Scientist: What are we looking at, and how does the starting design sit on its target?

Colleague: The target is a transcriptional regulator from unclassified Mesorhizobium, and the sequence shown may be one domain of it. The binder is a 91-residue minibinder.

Target sequence: MNFTSQIKPGVQNFMSDPDGKSGLELAVEAIGQAKKLAEMLDITPQAVSQWKQIPHDRVIAVERLTGIHRGRLRPDLYPPELPSVDLVRASA

Starting design: SNDERRIRATLRDAKKVIEAYKNKGVSRSDIRAAIRAISKELNRVKDRRPSLRLLLAYVEKVKKHKDKSVLITLLAAIVEDIEIILEALSQ

The two are predicted to dock like this:
């Protein structure tokens, strides 16, 4: 338990993911294996294994592959998910 | 509407910067100028376009990054988000 949480949460600073998994952990779980995520991104498994967090230039690709919103994947870079299209139209 | 036309023109200019970045013909200053132009347009319409106002705080946060590749990545995301909102408004 404690060993797996040693990736300290400099990147887990938004309320939508309190004490939860990092965006990288969520992405790996959604795909099932880090190796498969690497394959889908067309990079080496070794590259993914070195990540402490999803690199900024990979966030959109990971969002597309996993369906996990970019604001969950990297809350330090992106705001939380916007409301639905219906809410956007209503607020216009 | 005039707001949508002006914003789309600003997005067109930002897209040119994003494309030029791929060919390494873009300075950090060019990228920041594109971000500032978007911020200016969002500020101009914020009181009458609440859905676009939601992006203003995010755009201001993006300006603080110093890495050119981070700036361009976030600029592209901002452009995409604004296009989604504009398309919804044009329904």
């Amino acid at each position: 338990m404690n060993f797996t949480s040693q990736i300290k949460p400099g990147v887990q600073n938004f309320m939508s993911d309190p004490d939860g998994k990092s965006g990288l952990e969520l992405a790996v779980e959604a795909i099932g294996q880090a190796k498969k995520l690497a394959e889908m991104l067309d990079i080496t498994p070794q590259a993914v294994s070195q990540w402490k967090q999803i690199p900024h230039d990979r966030v959109i690709a990971v969002e597309r592959l996993t369906g996990i919103h970019r604001g969950r994947l990297r809350p330090d870079l992106y705001p939380p998910e916007l409301p639905s299209v219906d809410l956007v139209r209503a607020s216009a | 509407s005039n707001d949508e036309r002006r914003i789309r023109a600003t997005l067109r200019d930002a897209k040119k910067v994003i494309e030029a970045y791929k060919n390494k013909g873009v300075s950090r200053s060019d990228i920041r100028a594109a971000i500032r132009a978007i911020s200016k347009e969002l500020n101009r319409v914020k009181d009458r376009r609440p859905s676009l106002r939601l992006l203003l705080a995010y755009v201001e946060k993006v300006k603080k990054h110093k890495d050119k590749s981070v700036l361009i990545t976030l600029l592209a995301a901002i452009v995409e988000d604004i296009e989604i909102i504009l398309e919804a408004l044009s329904q």

Everything here, from the structures to the rankings, is computed; no binding has been measured in a laboratory. In the starting model, the binder uses helices 3 and 4. On helix 3, Y58 lies against the target's loop residues L77, Y78 and P79. Along helix 4, S69 hydrogen-bonds to the target's H56, V70 and T73 pack on that same histidine, and L74 covers L77 and Y78. Further along, E80 forms a salt bridge with the target's R70, while I85 and A88 rest on V88 and L89 on A92. So the target offers a greasy loop flanked by helices that carry arginines.

Scientist: The first design combines D13N, on helix 1, with K61F, near the end of helix 3. What happens?

Colleague: It ranks far higher than the starting design and becomes the incumbent. K61 only grazes the target's P75 and D76, whereas F61 packs on D76, L77, Y78 and P79. The pose shifts too: H65 gains a hydrogen bond to the backbone of the target's D76, while A77 and L89 lose their contacts. An aromatic ring can plausibly use this greasy loop, but the mutations arrive together, so neither earns the credit alone. Residue 13 has no steady contact before or after.

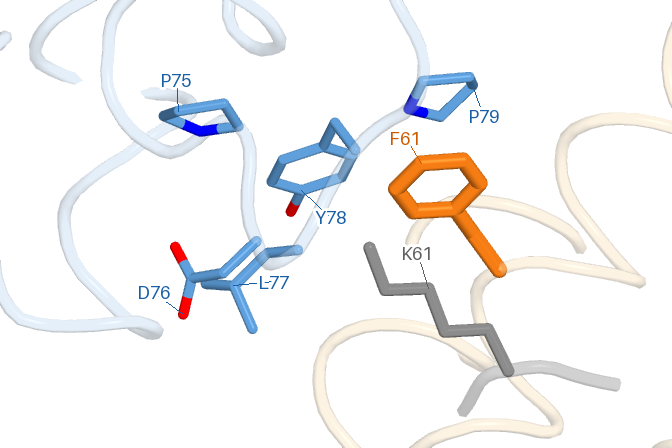
Close-up of K61F, with the old side chain in gray, the new one in orange and the target's P75, D76, L77, Y78 and P79 in blue. Dashes in these pictures mark polar contacts in a single prediction; the discussion ignores those that don't recur across predictions.

Scientist: Next is L54E, also on helix 3. L54 packs on the target's S84 and V85. Is a charge tolerable there?

Colleague: More than tolerable: predicted binding is far stronger, and E54 is carried forward. The glutamate still packs on S84 and V85, reaches L82 and P83, and hydrogen-bonds to S84 and to the backbone of S84 and V85. The likely reason is that this patch has polar groups that leucine cannot satisfy. Nearby, the contact with the target's V88 passes from I85 to I84.

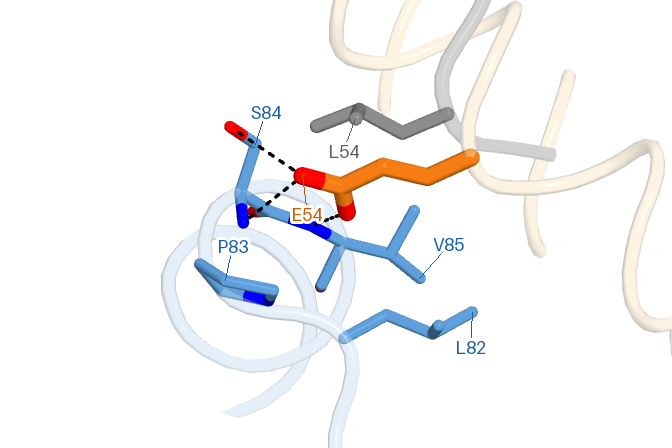
Close-up of L54E with the target's L82, P83, S84 and V85.

Scientist: Now D81A, on helix 4. In the incumbent, D81 forms salt bridges with the target's R70 and R89 and packs on V85.

Colleague: This mutation is expected to hurt badly, so the incumbent stays. A81 has no steady contact with the target, and the binder settles into a different pose. Alanine carries no charge, so losing the pairing with the arginines is a reasonable explanation.

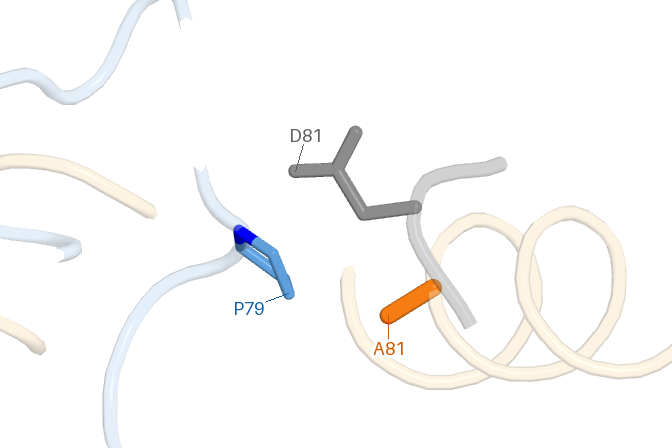
Close-up of D81A, with the old binder laid onto the new pose and the target's P79 drawn.

Scientist: The next design pairs H65M, in the loop between helices 3 and 4, with T73Y on helix 4. H65 hydrogen-bonds to the backbone of the target's D76 and packs on L77; T73 packs on H56.

Colleague: The pair ranks far lower than the incumbent and is dropped. M65 barely meets D76 and L77, and the hydrogen bond is gone, as expected for a side chain that is a poor hydrogen-bonding partner. Y73 keeps H56 and adds the target's D57. Meanwhile E54 loses L82 and its hydrogen bonds to S84, both side chain and backbone. New contacts from Y58 and F61 do not make up for this, and the model cannot say which mutation does the damage.

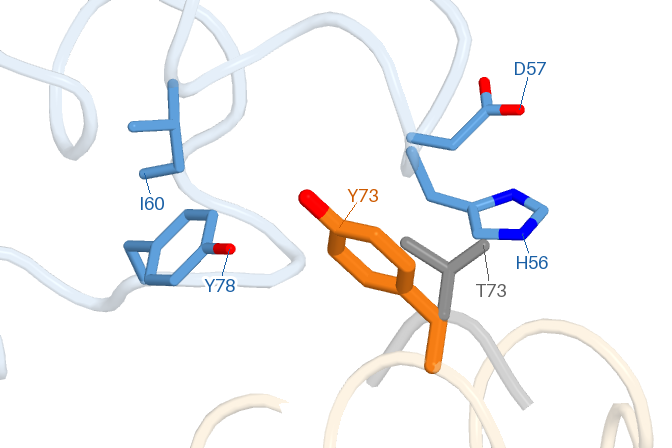
Close-up of T73Y with the target's H56, D57, I60 and Y78.

Scientist: What about Y58A? That tyrosine packs on the target's Y78, P79 and L82 and hydrogen-bonds to R89.

Colleague: Predicted binding is far weaker, and Y58 remains. The model no longer settles on a trustworthy way of docking, so there are no new contacts to interpret. Alanine is too small to replace the ring and has no hydroxyl, which probably leaves the middle of the interface poorly held.

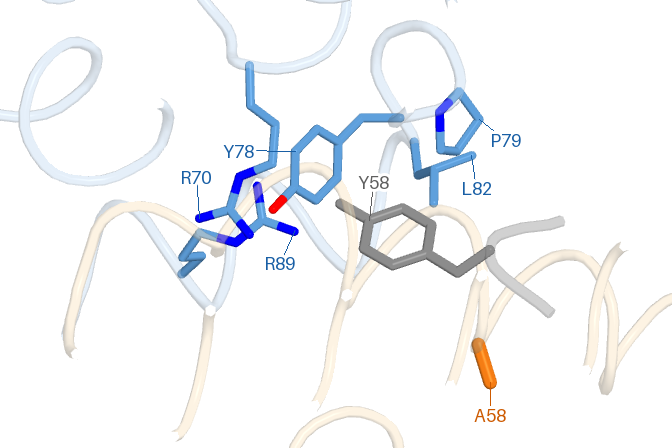
Close-up of Y58A, with the variant laid onto the earlier design's pose and the target's R70, Y78, P79, L82 and R89.

Scientist: Another pair: E54H on helix 3 with D81P on helix 4. Histidine can still hydrogen-bond, so does position 54 cope?

Colleague: The design ranks far lower, and the incumbent holds. H54 has only loose contact with the target's P83, S84 and L87, and every hydrogen bond E54 made is lost. P81 touches V88 but cannot form a salt bridge. E80 picks up R70 instead, yet that does not rescue the design. Proline also tends to disrupt helices, though the two mutations cannot be separated here.

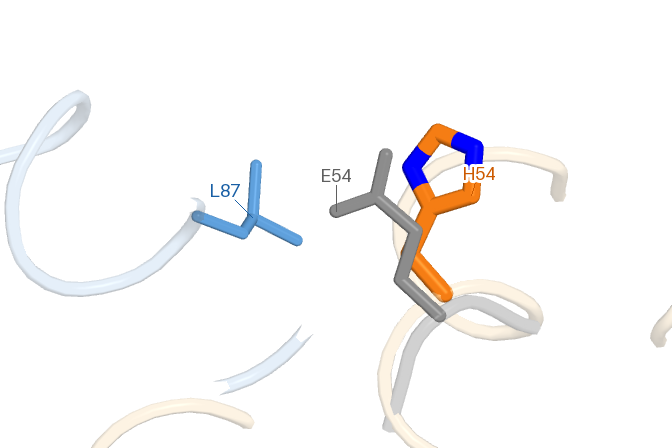
Close-up of E54H, with the old binder laid onto the new pose and the target's L87 drawn.

Scientist: Then E54Q on its own. It is nearly the same size and still polar, but it has no charge.

Colleague: Even this small change is expected to hurt badly, so E54 stays. Q54 keeps a hydrogen bond to the backbone of the target's S84, but loses the others along with its packing on L82, P83, S84 and V85. I84 also lets go of V88. Since size barely changes, the missing negative charge is the natural suspect.

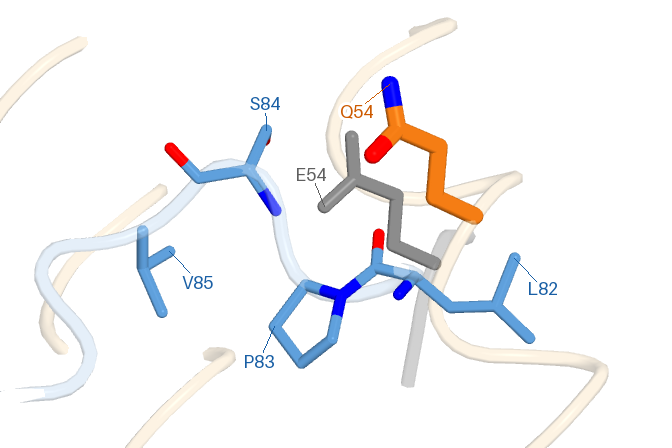
Close-up of E54Q with the target's L82, P83, S84 and V85.

Scientist: L74V, on helix 4, trims a greasy side chain slightly. L74 packs on the target's L77 and Y78.

Colleague: The result is far worse than the incumbent, which is kept. V74 has only a marginal contact with L77 and none with Y78, and E54 loses P83. Valine is just as greasy but shorter, so reach seems to be the problem.

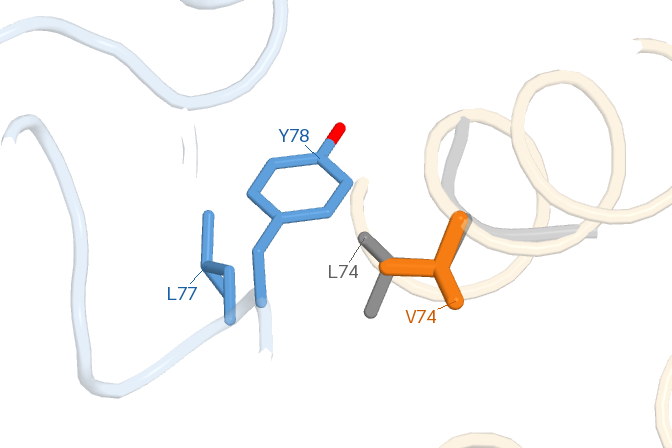
Close-up of L74V with the target's L77 and Y78.

Scientist: Back to position 54 with E54W. Could a large aromatic do the job by packing?

Colleague: No, it ranks far lower, and the glutamate survives. W54 packs on the target's P83 and V88, but the hydrogen bonds to S84 and V85 disappear. Around it, L55 loses V85, I84 loses V88, and D81 loses its salt bridge with R89. Bulk does not appear to replace a compact, charged group here.

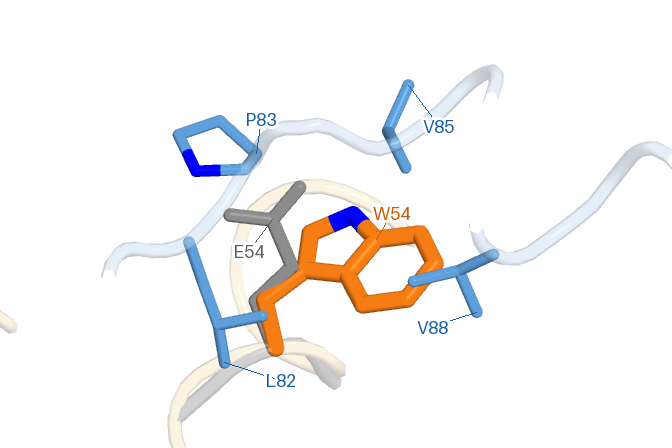
Close-up of E54W, with the old binder laid onto the new pose and the target's L82, P83, V85 and V88.

Scientist: Y58M is gentler than alanine, since methionine is long and greasy.

Colleague: Predicted binding is still far weaker, and Y58 is retained. M58 packs on the target's R70, Y78 and P79, but gives up L82 and the hydrogen bond to R89. E54 loses L82 and V85, and L55 loses V85, while A77 gains I60. Methionine has neither the ring nor the hydroxyl, so grease alone seems insufficient.

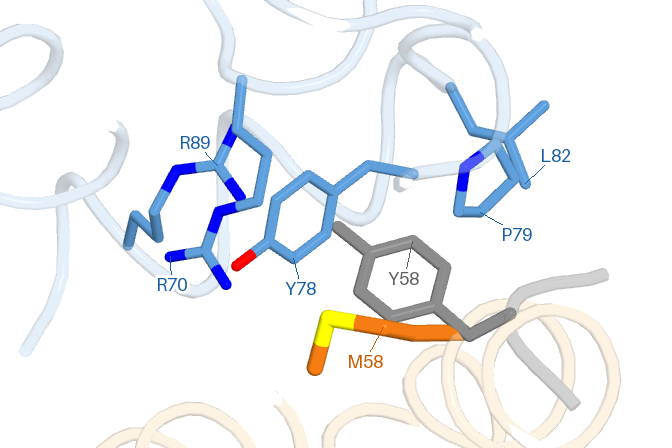
Close-up of Y58M with the target's R70, Y78, P79, L82 and R89.

Scientist: L89E lies near the end of helix 4. In the incumbent, L89 has no steady contact with the target.

Colleague: This one ranks higher, so L89E joins the incumbent. E89 has no steady contact either, and nothing else at the interface changes. The contacts therefore do not explain the gain.

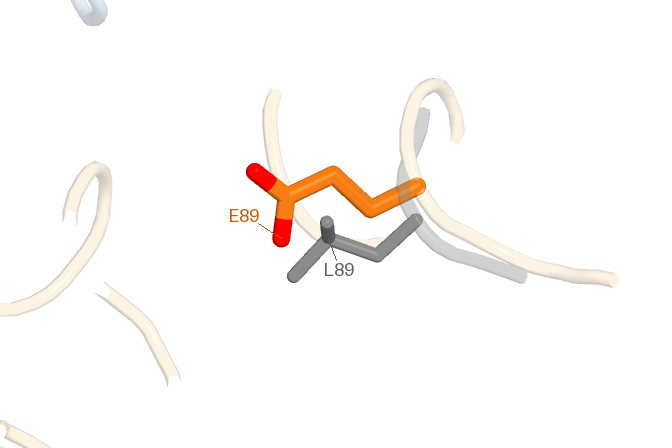
Close-up of L89E, with no target residue close enough to be drawn.

Scientist: F61K puts the original lysine back at position 61, leaving the other mutations in place. What does that reveal?

Colleague: It comes out level with the incumbent, which is left as it is. K61 has no steady contact, so all of F61's packing on the target's D76, L77, Y78 and P79 is gone. Y58 swaps its hydrogen bond to R89 for one to the backbone of L77, while D81 gains V85 and A88 gains V88. Those shifts may compensate. Either way, F61's broad packing looks less decisive than it did in the first design.

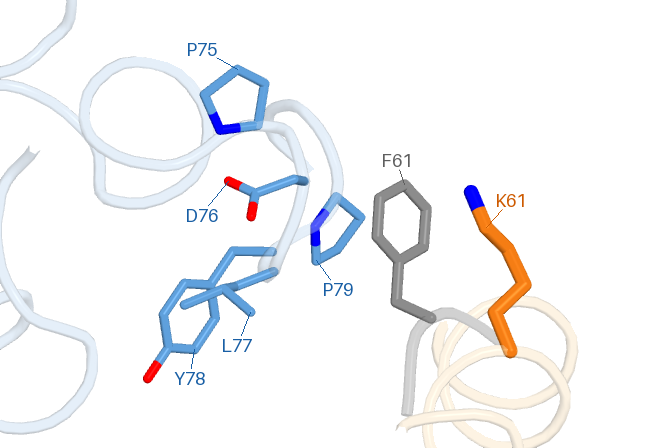
Close-up of F61K with the target's P75, D76, L77, Y78 and P79.

Scientist: S51A, on helix 3, removes one hydroxyl from a residue that only skims the target's S84 and V85.

Colleague: Small as it is, the mutation is expected to hurt badly, and S51 stays. A51 has no steady contact, and E54 loses L82 and its hydrogen bonds to S84. Y58 and F61 gain contacts elsewhere. Disturbance of E54 may be part of the answer, but the lost contacts of S51 itself hardly account for so large a drop.

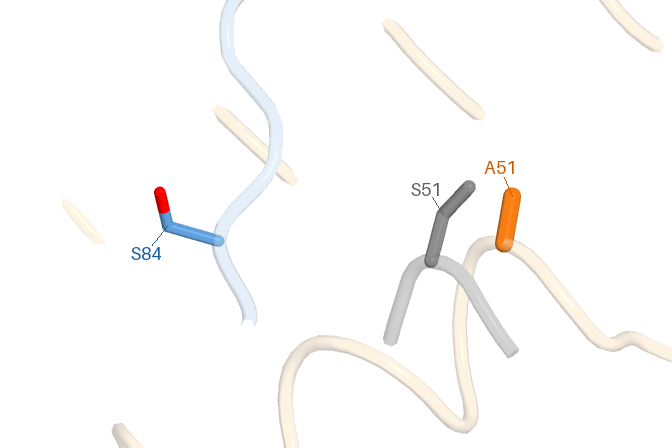
Close-up of S51A with the target's S84.

Scientist: H65F tests the loop position alone, with an aromatic in place of the histidine.

Colleague: It ranks lower, plainly though not drastically, and H65 is kept. F65 still packs on the target's L77 but cannot make the hydrogen bond to the backbone of D76, which probably costs something. The pose shifts, E54 again loses L82 and its bonds to S84, and E80 finds a salt bridge with the target's R64.

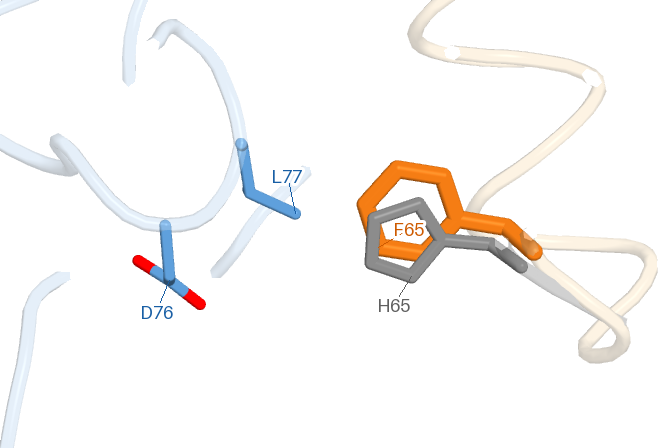
Close-up of H65F, with the old binder laid onto the new pose and the target's D76 and L77.

Scientist: E54W again, this time with E89 in the background. Does that alter the answer?

Colleague: It does not: predicted binding is far weaker, and E54 remains. W54 now packs only on the target's L82. The hydrogen bonds to S84 and V85 are missing once more, L55 and A57 lose their contacts, and Y58 loses R89. The tryptophan lands differently from before, but in neither case does it replace the glutamate's polar contacts.

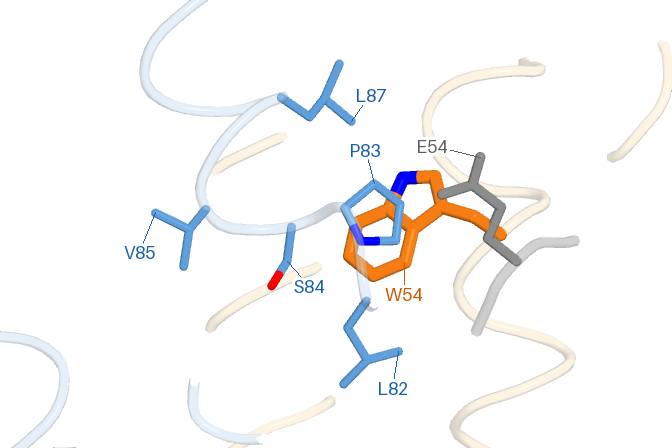
Close-up of E54W with the target's L82, P83, S84, V85 and L87.

Scientist: V70A, on helix 4, shortens a residue that packs on the target's H56.

Colleague: The prediction falls far below the incumbent, so V70 stays. No reliable docking emerges, which leaves no contacts to compare. Alanine offers less greasy surface to H56, and that may be enough to loosen this end.

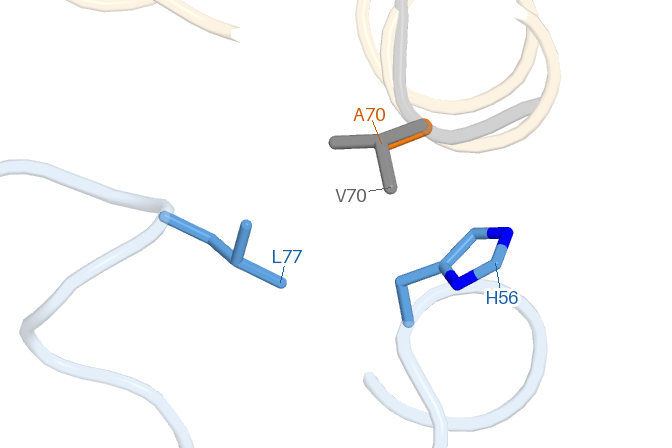
Close-up of V70A, with the variant laid onto the earlier design's pose and the target's H56 and L77.

Scientist: The next design joins A57V on helix 3 with I84D on helix 4. A57 packs on the target's P79, and I84 on V88 and R89.

Colleague: Together they rank far lower, and neither is adopted. Again the model gives no dependable pose. An aspartate facing V88 looks unfavorable, but the bulkier residue at 57 could matter as well, and nothing here separates them.

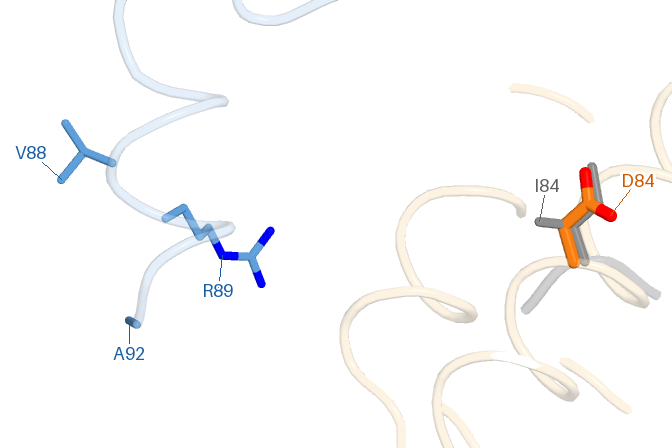
Close-up of I84D with the target's V88, R89 and A92.

Scientist: And E54K, which reverses the charge at position 54?

Colleague: That is expected to hurt badly, and the incumbent is unchanged. K54 packs on the target's P83 alone, with no hydrogen bonds to S84 or V85. L55 and A57 lose their contacts, and Y58 loses R89. A positive charge seems no substitute for a negative one here.

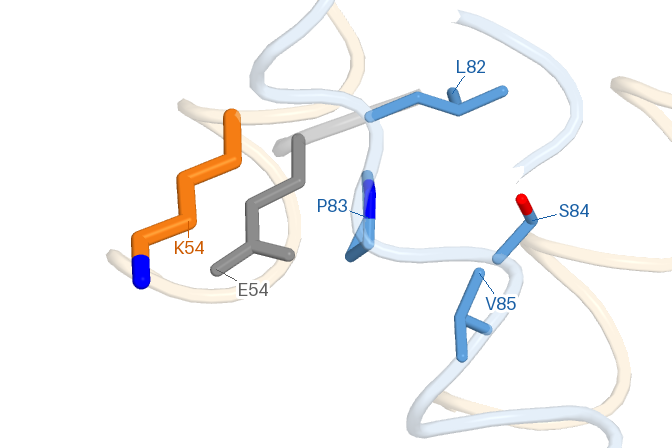
Close-up of E54K with the target's L82, P83, S84 and V85.

Scientist: Where does that leave the best design?

Colleague: It is the starting design with D13N, K61F, L54E and L89E, and it ranks far above the start, with a confidently predicted interface.

Final design: SNDERRIRATLRNAKKVIEAYKNKGVSRSDIRAAIRAISKELNRVKDRRPSLRELLAYVEFVKKHKDKSVLITLLAAIVEDIEIILEAESQ

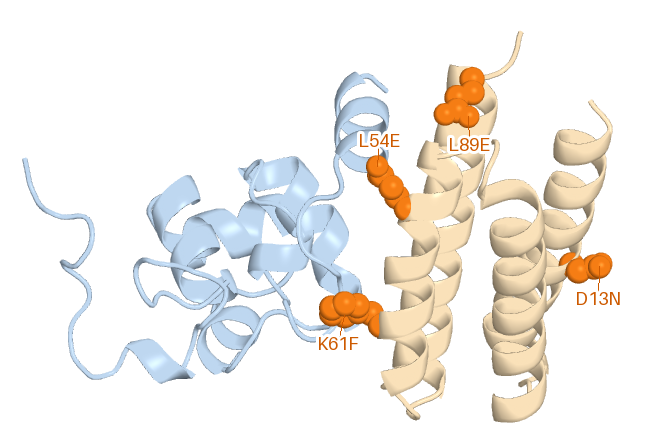
The whole final complex, with the target in pale blue, the binder in pale orange and the side chains that differ from the start as orange spheres.

Scientist: So what does this target want from a binder?

Colleague: The predictions favor a glutamate at 54, facing the target's S84 and V85. Glutamine, tryptophan and lysine each fail there alone, and histidine fails as part of a pair. They also favor a tyrosine at 58 against Y78, P79 and L82, since neither alanine nor methionine stands in for it. Its hydrogen bond to R89 is less clearly essential, because F61K loses that bond without dropping in rank.

On helix 4, the predictions favor greasy side chains of the right length: L74 over L77 and Y78, and V70 on H56. They favor an acid at 81 to pair with R70 and R89, and in the loop a histidine at 65 that can hydrogen-bond to the backbone of D76.

Position 61 is more forgiving, with phenylalanine and lysine ranking alike in the later background. Serine at 51 and glutamate at 89 are both favored, for reasons the contacts do not show. What to avoid is trimming Y58, V70 or L74, or removing the charge at 54 or 81. T73Y, A57V and I84D remain open questions, since each is tried only alongside another mutation.